# Mutations in a nanobody designed against a phage-related protein

Target, a phage-related protein (possibly one domain of it): MKMPKPVEFRGSALDDLRSFPSDARREAGHQIDQVQNGHEPADWKPMPTVGKGVREIRIRDAGDAFRVIYVAKLGDTVYILHCFQKKTQKTAKGDLHLAEQRYRDLLKELGR

Starting nanobody (VHH): EVQLLESGGGLVQPGGSLRLSCAASGRIDILDVMAWFRQAPGKERELVSEIKKDGIIKYADSVKGRFTISRDNSKNTLYLQMNSLKPEDTAVYYCNALYYLKNGTVMYWGQGTLVTVSS

This is the structural model for those sequences.
Amino acid sequence: MKMPKPVEFRGSALDDLRSFPSDARREAGHQIDQVQNGHEPADWKPMPTVGKGVREIRIRDAGDAFRVIYVAKLGDTVYILHCFQKKTQKTAKGDLHLAEQRYRDLLKELGR
Amino acid sequence: EVQLLESGGGLVQPGGSLRLSCAASGRIDILDVMAWFRQAPGKERELVSEIKKDGIIKYADSVKGRFTISRDNSKNTLYLQMNSLKPEDTAVYYCNALYYLKNGTVMYWGQGTLVTVSS
């Protein structure tokens, strides 16, 4: 039996995830569990503007859209870079910038 | 790497008791938060109880008065005493832990231990 990958929430990402409404928070947790077990999330897209191997999990709750930005290709750990509510069709530049900054900080910490 | 290993699950009759343990192994300081979650097949994983390293405890309403969480910080070991067990307590019980970093939080999960409450 393979052990699921550990997960590391960067910066305030865990607190941000915990601020999601109950159903969105539970769905995000389920999708992160899928990634930890080597499966793909149900609904995701690549995020090359944030970094190589970075993906976005897409969650809808009561007409609202929520996002979890993560990378899982850097080793044996799933890294959650940013969790946020998407308020327009386009992801806000601040959310992309924060995810990109956390991705770069992570690479520096890993010696990459 | 840190691993969490649960033990103590099993089959018990309604009204019975079980004591779960979770041992943390690996090179770690005292874990900031340790917790028990449970998940029935096909259901969402839910918090049962958590205990911080400073001793602050929370319980889910459904287990208050029946379950007691405790921890041994020197060994990073977590316990759950489960009394007055009911069939609705049937689930896989997972050990969970948080370790706070300057720039983030690491979350660890165990593989789970099955508790079945049935006649």

The site comprises the target's N-terminal loop, its V7–R10 strand, G11 and helical residues including L14, R26 and D33. The binder's CDR3 runs along that strand, with backbone hydrogen bonds from N103, T105 and M107 to target G11, F9 and V7, respectively. In the binder's framework, E44 and R45 form salt bridges with target R26 and D33, while Q111 rests against target M1 and M3.

All structures and effects on binding described here are computed, not measured. Numbering is sequential along each chain rather than by an antibody scheme. Every mutation is in the binder, and each mutant is built on and compared with the incumbent, the best design so far.

## I56S + L98Q

I56 in CDR2 has no persistent target contact, while L98 in CDR3 packs against target L14. The mutant ranks far lower and is discarded. It has no reliable binding pose, and the effects of the two polar substitutions cannot be separated.

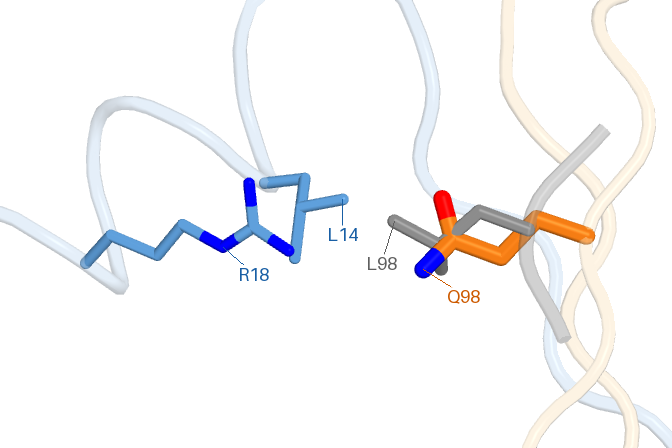
L98Q near target L14 and R18, with the old side chain gray, the new one orange and target residues blue. These views use one predicted model apiece and draw its polar contacts as dashes; only those that persist from model to model count as bonds in the text.

## Y99R

Y99 in CDR3 makes no lasting contact with the target. Arginine ranks higher, and this mutant becomes the incumbent. R99 also stays off the target. Binder N103 gains packing against target E109, while the R45 salt bridge to target D33 disappears, as does packing of L98 on target L14 and M107 on target V7. These shifts do not explain the gain.

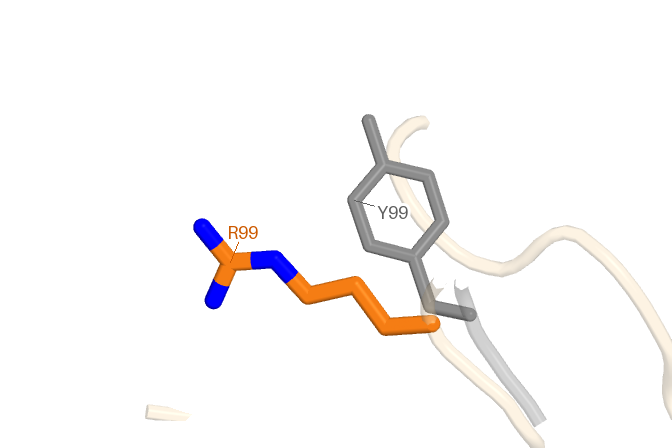
Y99R, with no target residue near enough to be drawn.

## L101H + V106N

In CDR3, L101 grazes target E8 and V106 packs against it. The rank is essentially unchanged, so the incumbent stays. Both new side chains pack on E8 and N106 hydrogen-bonds to it, but binder N103 loses its packing on target E109. Polar groups seem acceptable beside this glutamate, without a net benefit.

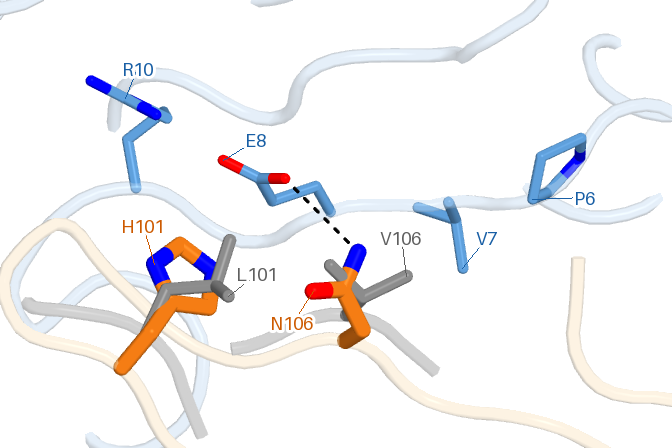
V106N and L101H beside target P6, V7, E8 and R10.

## L101G

Glycine removes the leucine side chain that brushes target E8. The mutant ranks about level with the incumbent and is not kept. G101 has no regular contact, binder M107 trades target L14 for V7, and binder N103 and Q111 lose packing on target E109 and M1. The leucine probably contributes little.

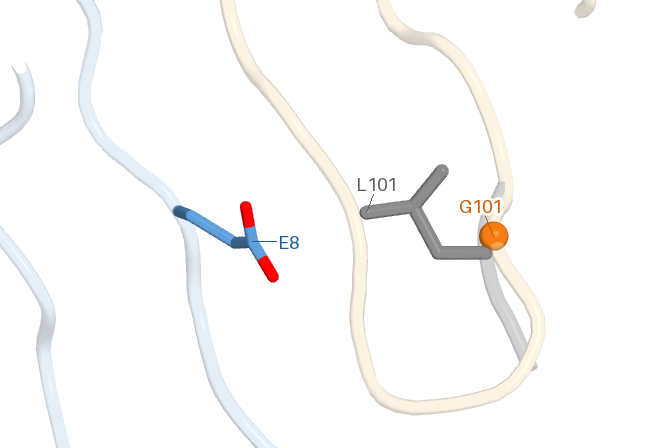
L101G beside target E8.

## L101H + N103W

L101 lies at the edge of target E8, while N103 bonds to the target G11 backbone and both hydrogen-bonds to and packs on target E109. The pair is predicted to destabilize the complex severely and is dropped. No dependable pose emerges. Since L101H was tolerated alongside V106N, the bulky tryptophan is the likelier cause.

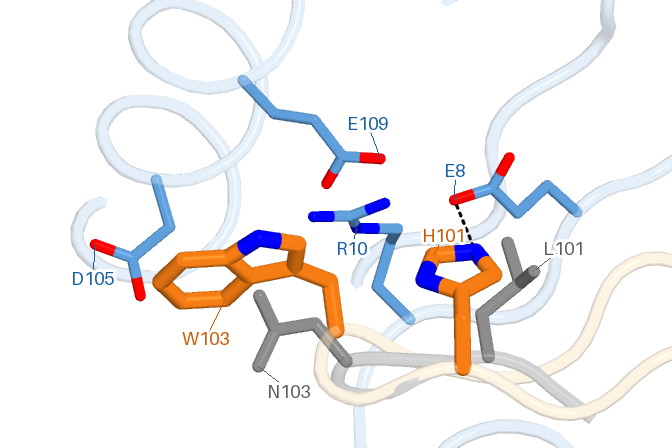
N103W and L101H with target E8, R10, D105 and E109.

## G104P

G104 in CDR3 lightly touches target F9, R10 and G11. With proline, the design ranks far lower and is rejected. Its pose is uncertain. Proline restricts the backbone and lacks an amide hydrogen, which may disrupt the turn between the strand-pairing binder residues 103 and 105.

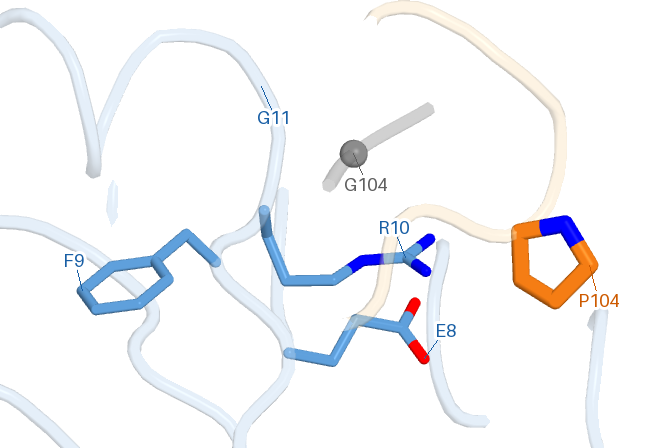
G104P laid onto the earlier design's pose, with target E8, F9, R10 and G11.

## L98F + V106W

L98 now only skims target L14 and R18, and V106 packs on target E8. This mutant ranks far below the incumbent, which stands. No convincing pose is found. Either aromatic ring could crowd the interface, though neither is tested alone.

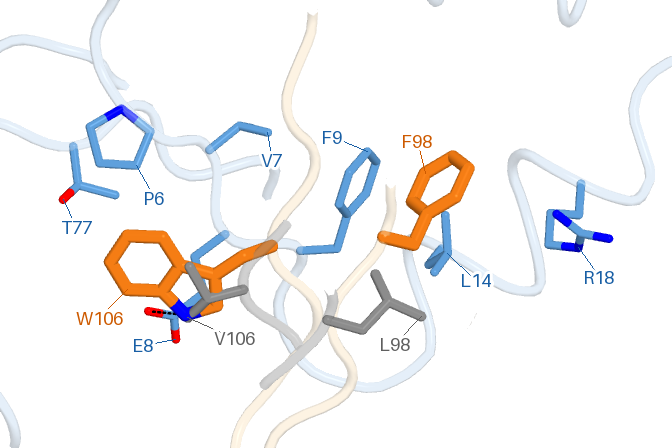
V106W and L98F among target P6, V7, E8, F9, L14, R18 and T77.

## N103E + T105H

N103 contacts target G11 and E109, while T105 pairs with the target F9 backbone and packs on target L14. A large destabilization is predicted, and neither mutation is retained. The model settles on no clear pose. Glutamate may be repelled by target E109, and histidine may fit poorly against L14.

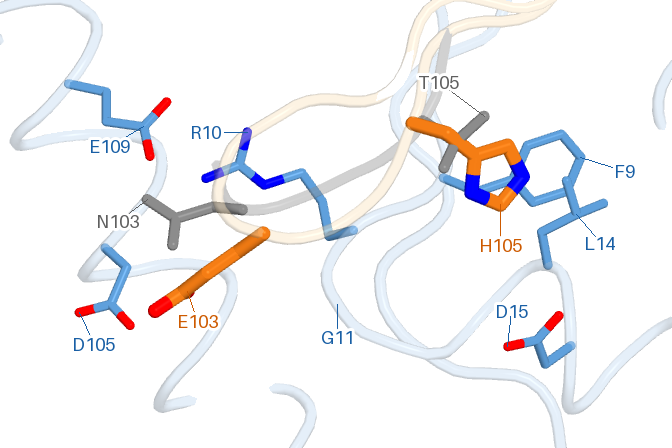
T105H and N103E laid onto the earlier design's pose, near target F9, G11, L14 and E109.

## T105I

Isoleucine replaces the threonine that bonds to target F9 and packs on target L14. The mutant ranks far lower and is set aside. It lacks a trustworthy pose. Isoleucine keeps the β-branch but swaps the hydroxyl for a larger nonpolar group, a shape that may not fit here.

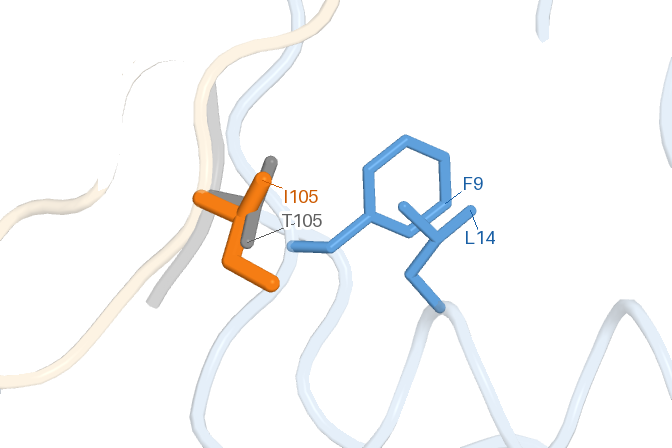
T105I beside target F9 and L14.

## L98Q + G104S

L98 has marginal contact with target L14 and R18, as G104 does with target F9 through G11. Together the mutations are predicted to stabilize the complex greatly, giving a new incumbent.

S104 hydrogen-bonds to target E8 and packs on E8 and R10, while Q98 has no steady contact. Binder E44 moves its salt bridge from target R26 to R25, binder R45 regains target D33, and binder N103 releases target E109. A small hydroxyl side chain reaching E8 plausibly helps, but its contribution is not isolated. The presence of L98Q here suggests that I56S, or the different background, accounts for the earlier drop.

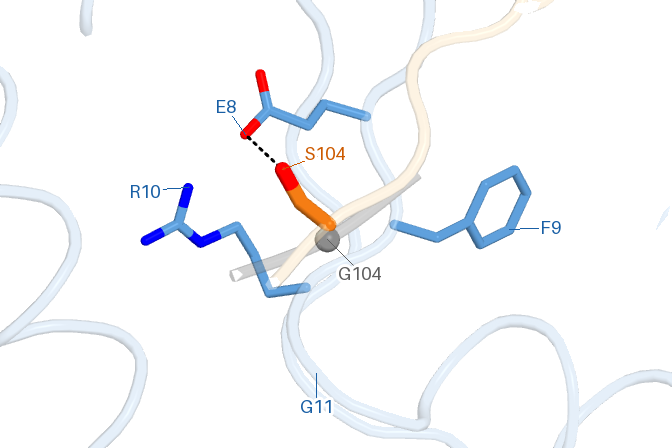
G104S beside target E8, F9, R10 and G11.

## S104D + Y108R

S104 hydrogen-bonds to target E8 and packs on E8 and R10, and Y108 in CDR3 lies against target P6. The mutant ranks far lower, leaving the incumbent in place. No reliable pose remains. Aspartate would put a negative charge beside E8, and arginine would remove the ring contact with P6, so either could be responsible.

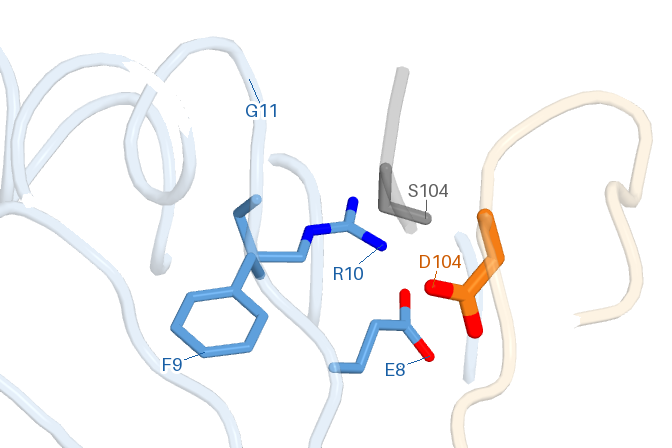
S104D laid onto the earlier design's pose, with target E8, F9, R10 and G11.

## L101E + T105N

L101 grazes target E8, and T105 contacts target F9 and L14. These mutations are predicted to destabilize the complex strongly and are discarded. The pose is undetermined. Repulsion between binder E101 and target E8 may contribute, as may a polar amide beside L14.

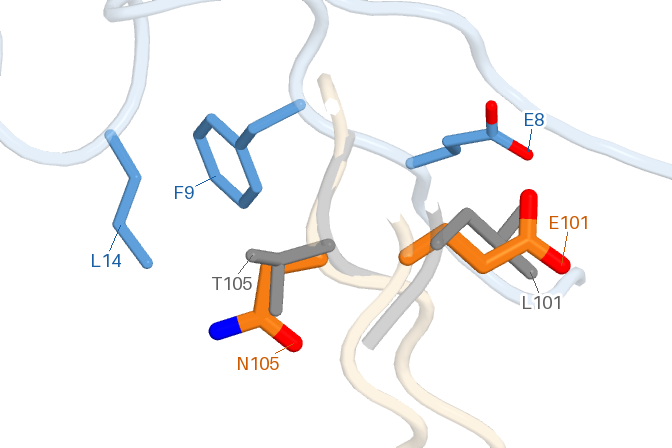
T105N and L101E near target E8, F9 and L14.

## S104H

Histidine replaces the serine that sits against target E8 and R10 and hydrogen-bonds to E8. The design ranks far lower, so serine stays. The mutant cannot be placed with confidence. Although histidine can also donate a hydrogen bond, its ring is probably too large for this turn.

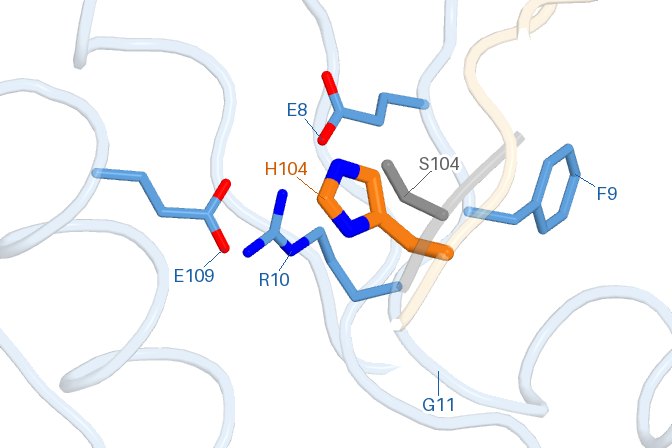
S104H with target E8, F9, R10, G11 and E109.

## T105S

Serine removes a methyl group from T105, which pairs with target F9 and packs on target L14. The predicted result is a large destabilization, and the mutant is rejected. The backbone bond to F9 survives, but the L14 packing does not. The hydroxyl alone appears insufficient, perhaps because serine is less hydrophobic and favors strands less.

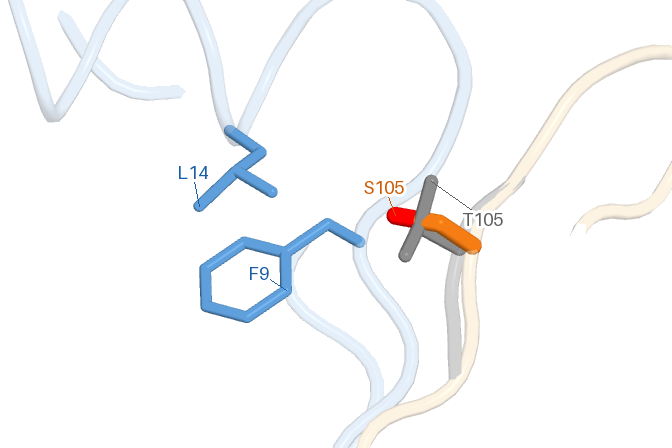
T105S beside target F9 and L14.

## L101D

Aspartate replaces the leucine that lightly contacts target E8. This mutant ranks far lower and is not adopted. D101 places its negative charge close to that of E8. Repulsion is the likely reason, consistent with the drop in the L101E-containing mutant and the tolerance of glycine and histidine.

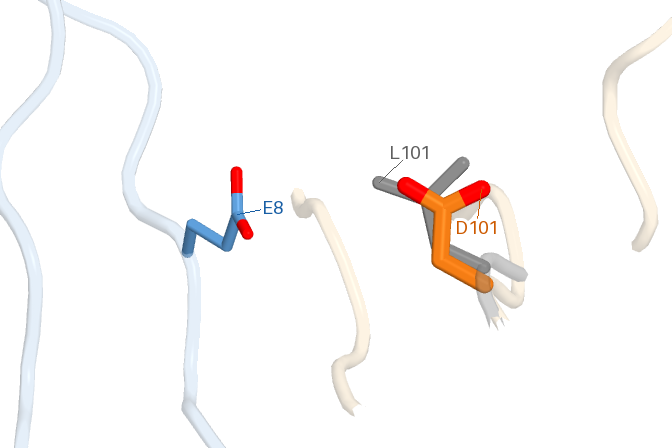
L101D beside target E8.

## D32N + T105L

D32 in CDR1 has no persistent target contact, while T105 bonds to target F9 and packs on target L14. The mutant ranks higher and becomes the incumbent. N32 stays off the target and L105 keeps the backbone bond to F9, but neither L105 nor binder M107 now packs on L14. The contacts do not explain the gain, and neither mutation can be credited alone. L14 packing is evidently dispensable in this background, so its loss may not fully explain T105S.

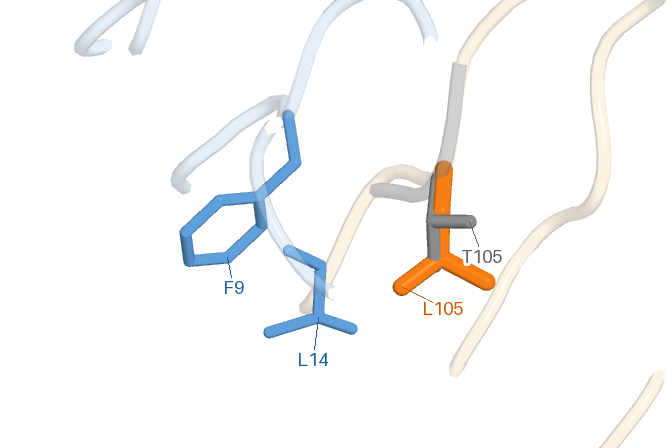
T105L beside target F9 and L14.

## The resulting design

The best design overall carries D32N + L98Q + Y99R + G104S + T105L. It ranks far higher than the start, and its interface is predicted with confidence.

Final nanobody: EVQLLESGGGLVQPGGSLRLSCAASGRIDILNVMAWFRQAPGKERELVSEIKKDGIIKYADSVKGRFTISRDNSKNTLYLQMNSLKPEDTAVYYCNAQRYLKNSLVMYWGQGTLVTVSS

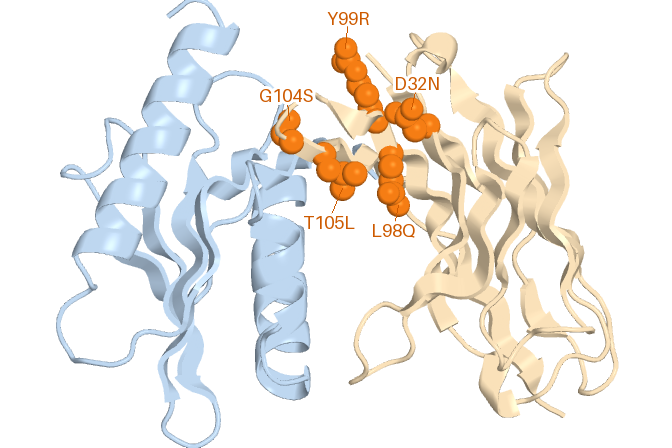
The final complex, with the target pale blue, the binder pale orange and side chains that differ from the start as orange spheres.

## What the predictions favor

The predictions favor a CDR3 that pairs with the target's N-terminal strand, with backbone bonds from binder positions 103, 105 and 107 to target G11, F9 and V7. Position 104 suits a small residue, and the best design uses serine to hydrogen-bond to target E8. Position 105 accepts threonine or, alongside D32N, leucine. Position 106 packs on E8 with a modest side chain, and a tyrosine at 108 covers target P6.

In the framework, acidic E44 and basic R45 complement target R25 and D33, and Q111 hydrogen-bonds to the backbone of target M1 and K2, although none of these is varied. Binder Q98, R99 and N32 accompany gains without steady target contacts.

The predictions disfavor an acid at binder position 101, proline or histidine at 104, and isoleucine or serine at 105. Evidence from paired mutations argues more tentatively against acids at 103 and 104, large aromatics at 98, 103 and 106, histidine or asparagine at 105, serine at 56 and arginine at 108.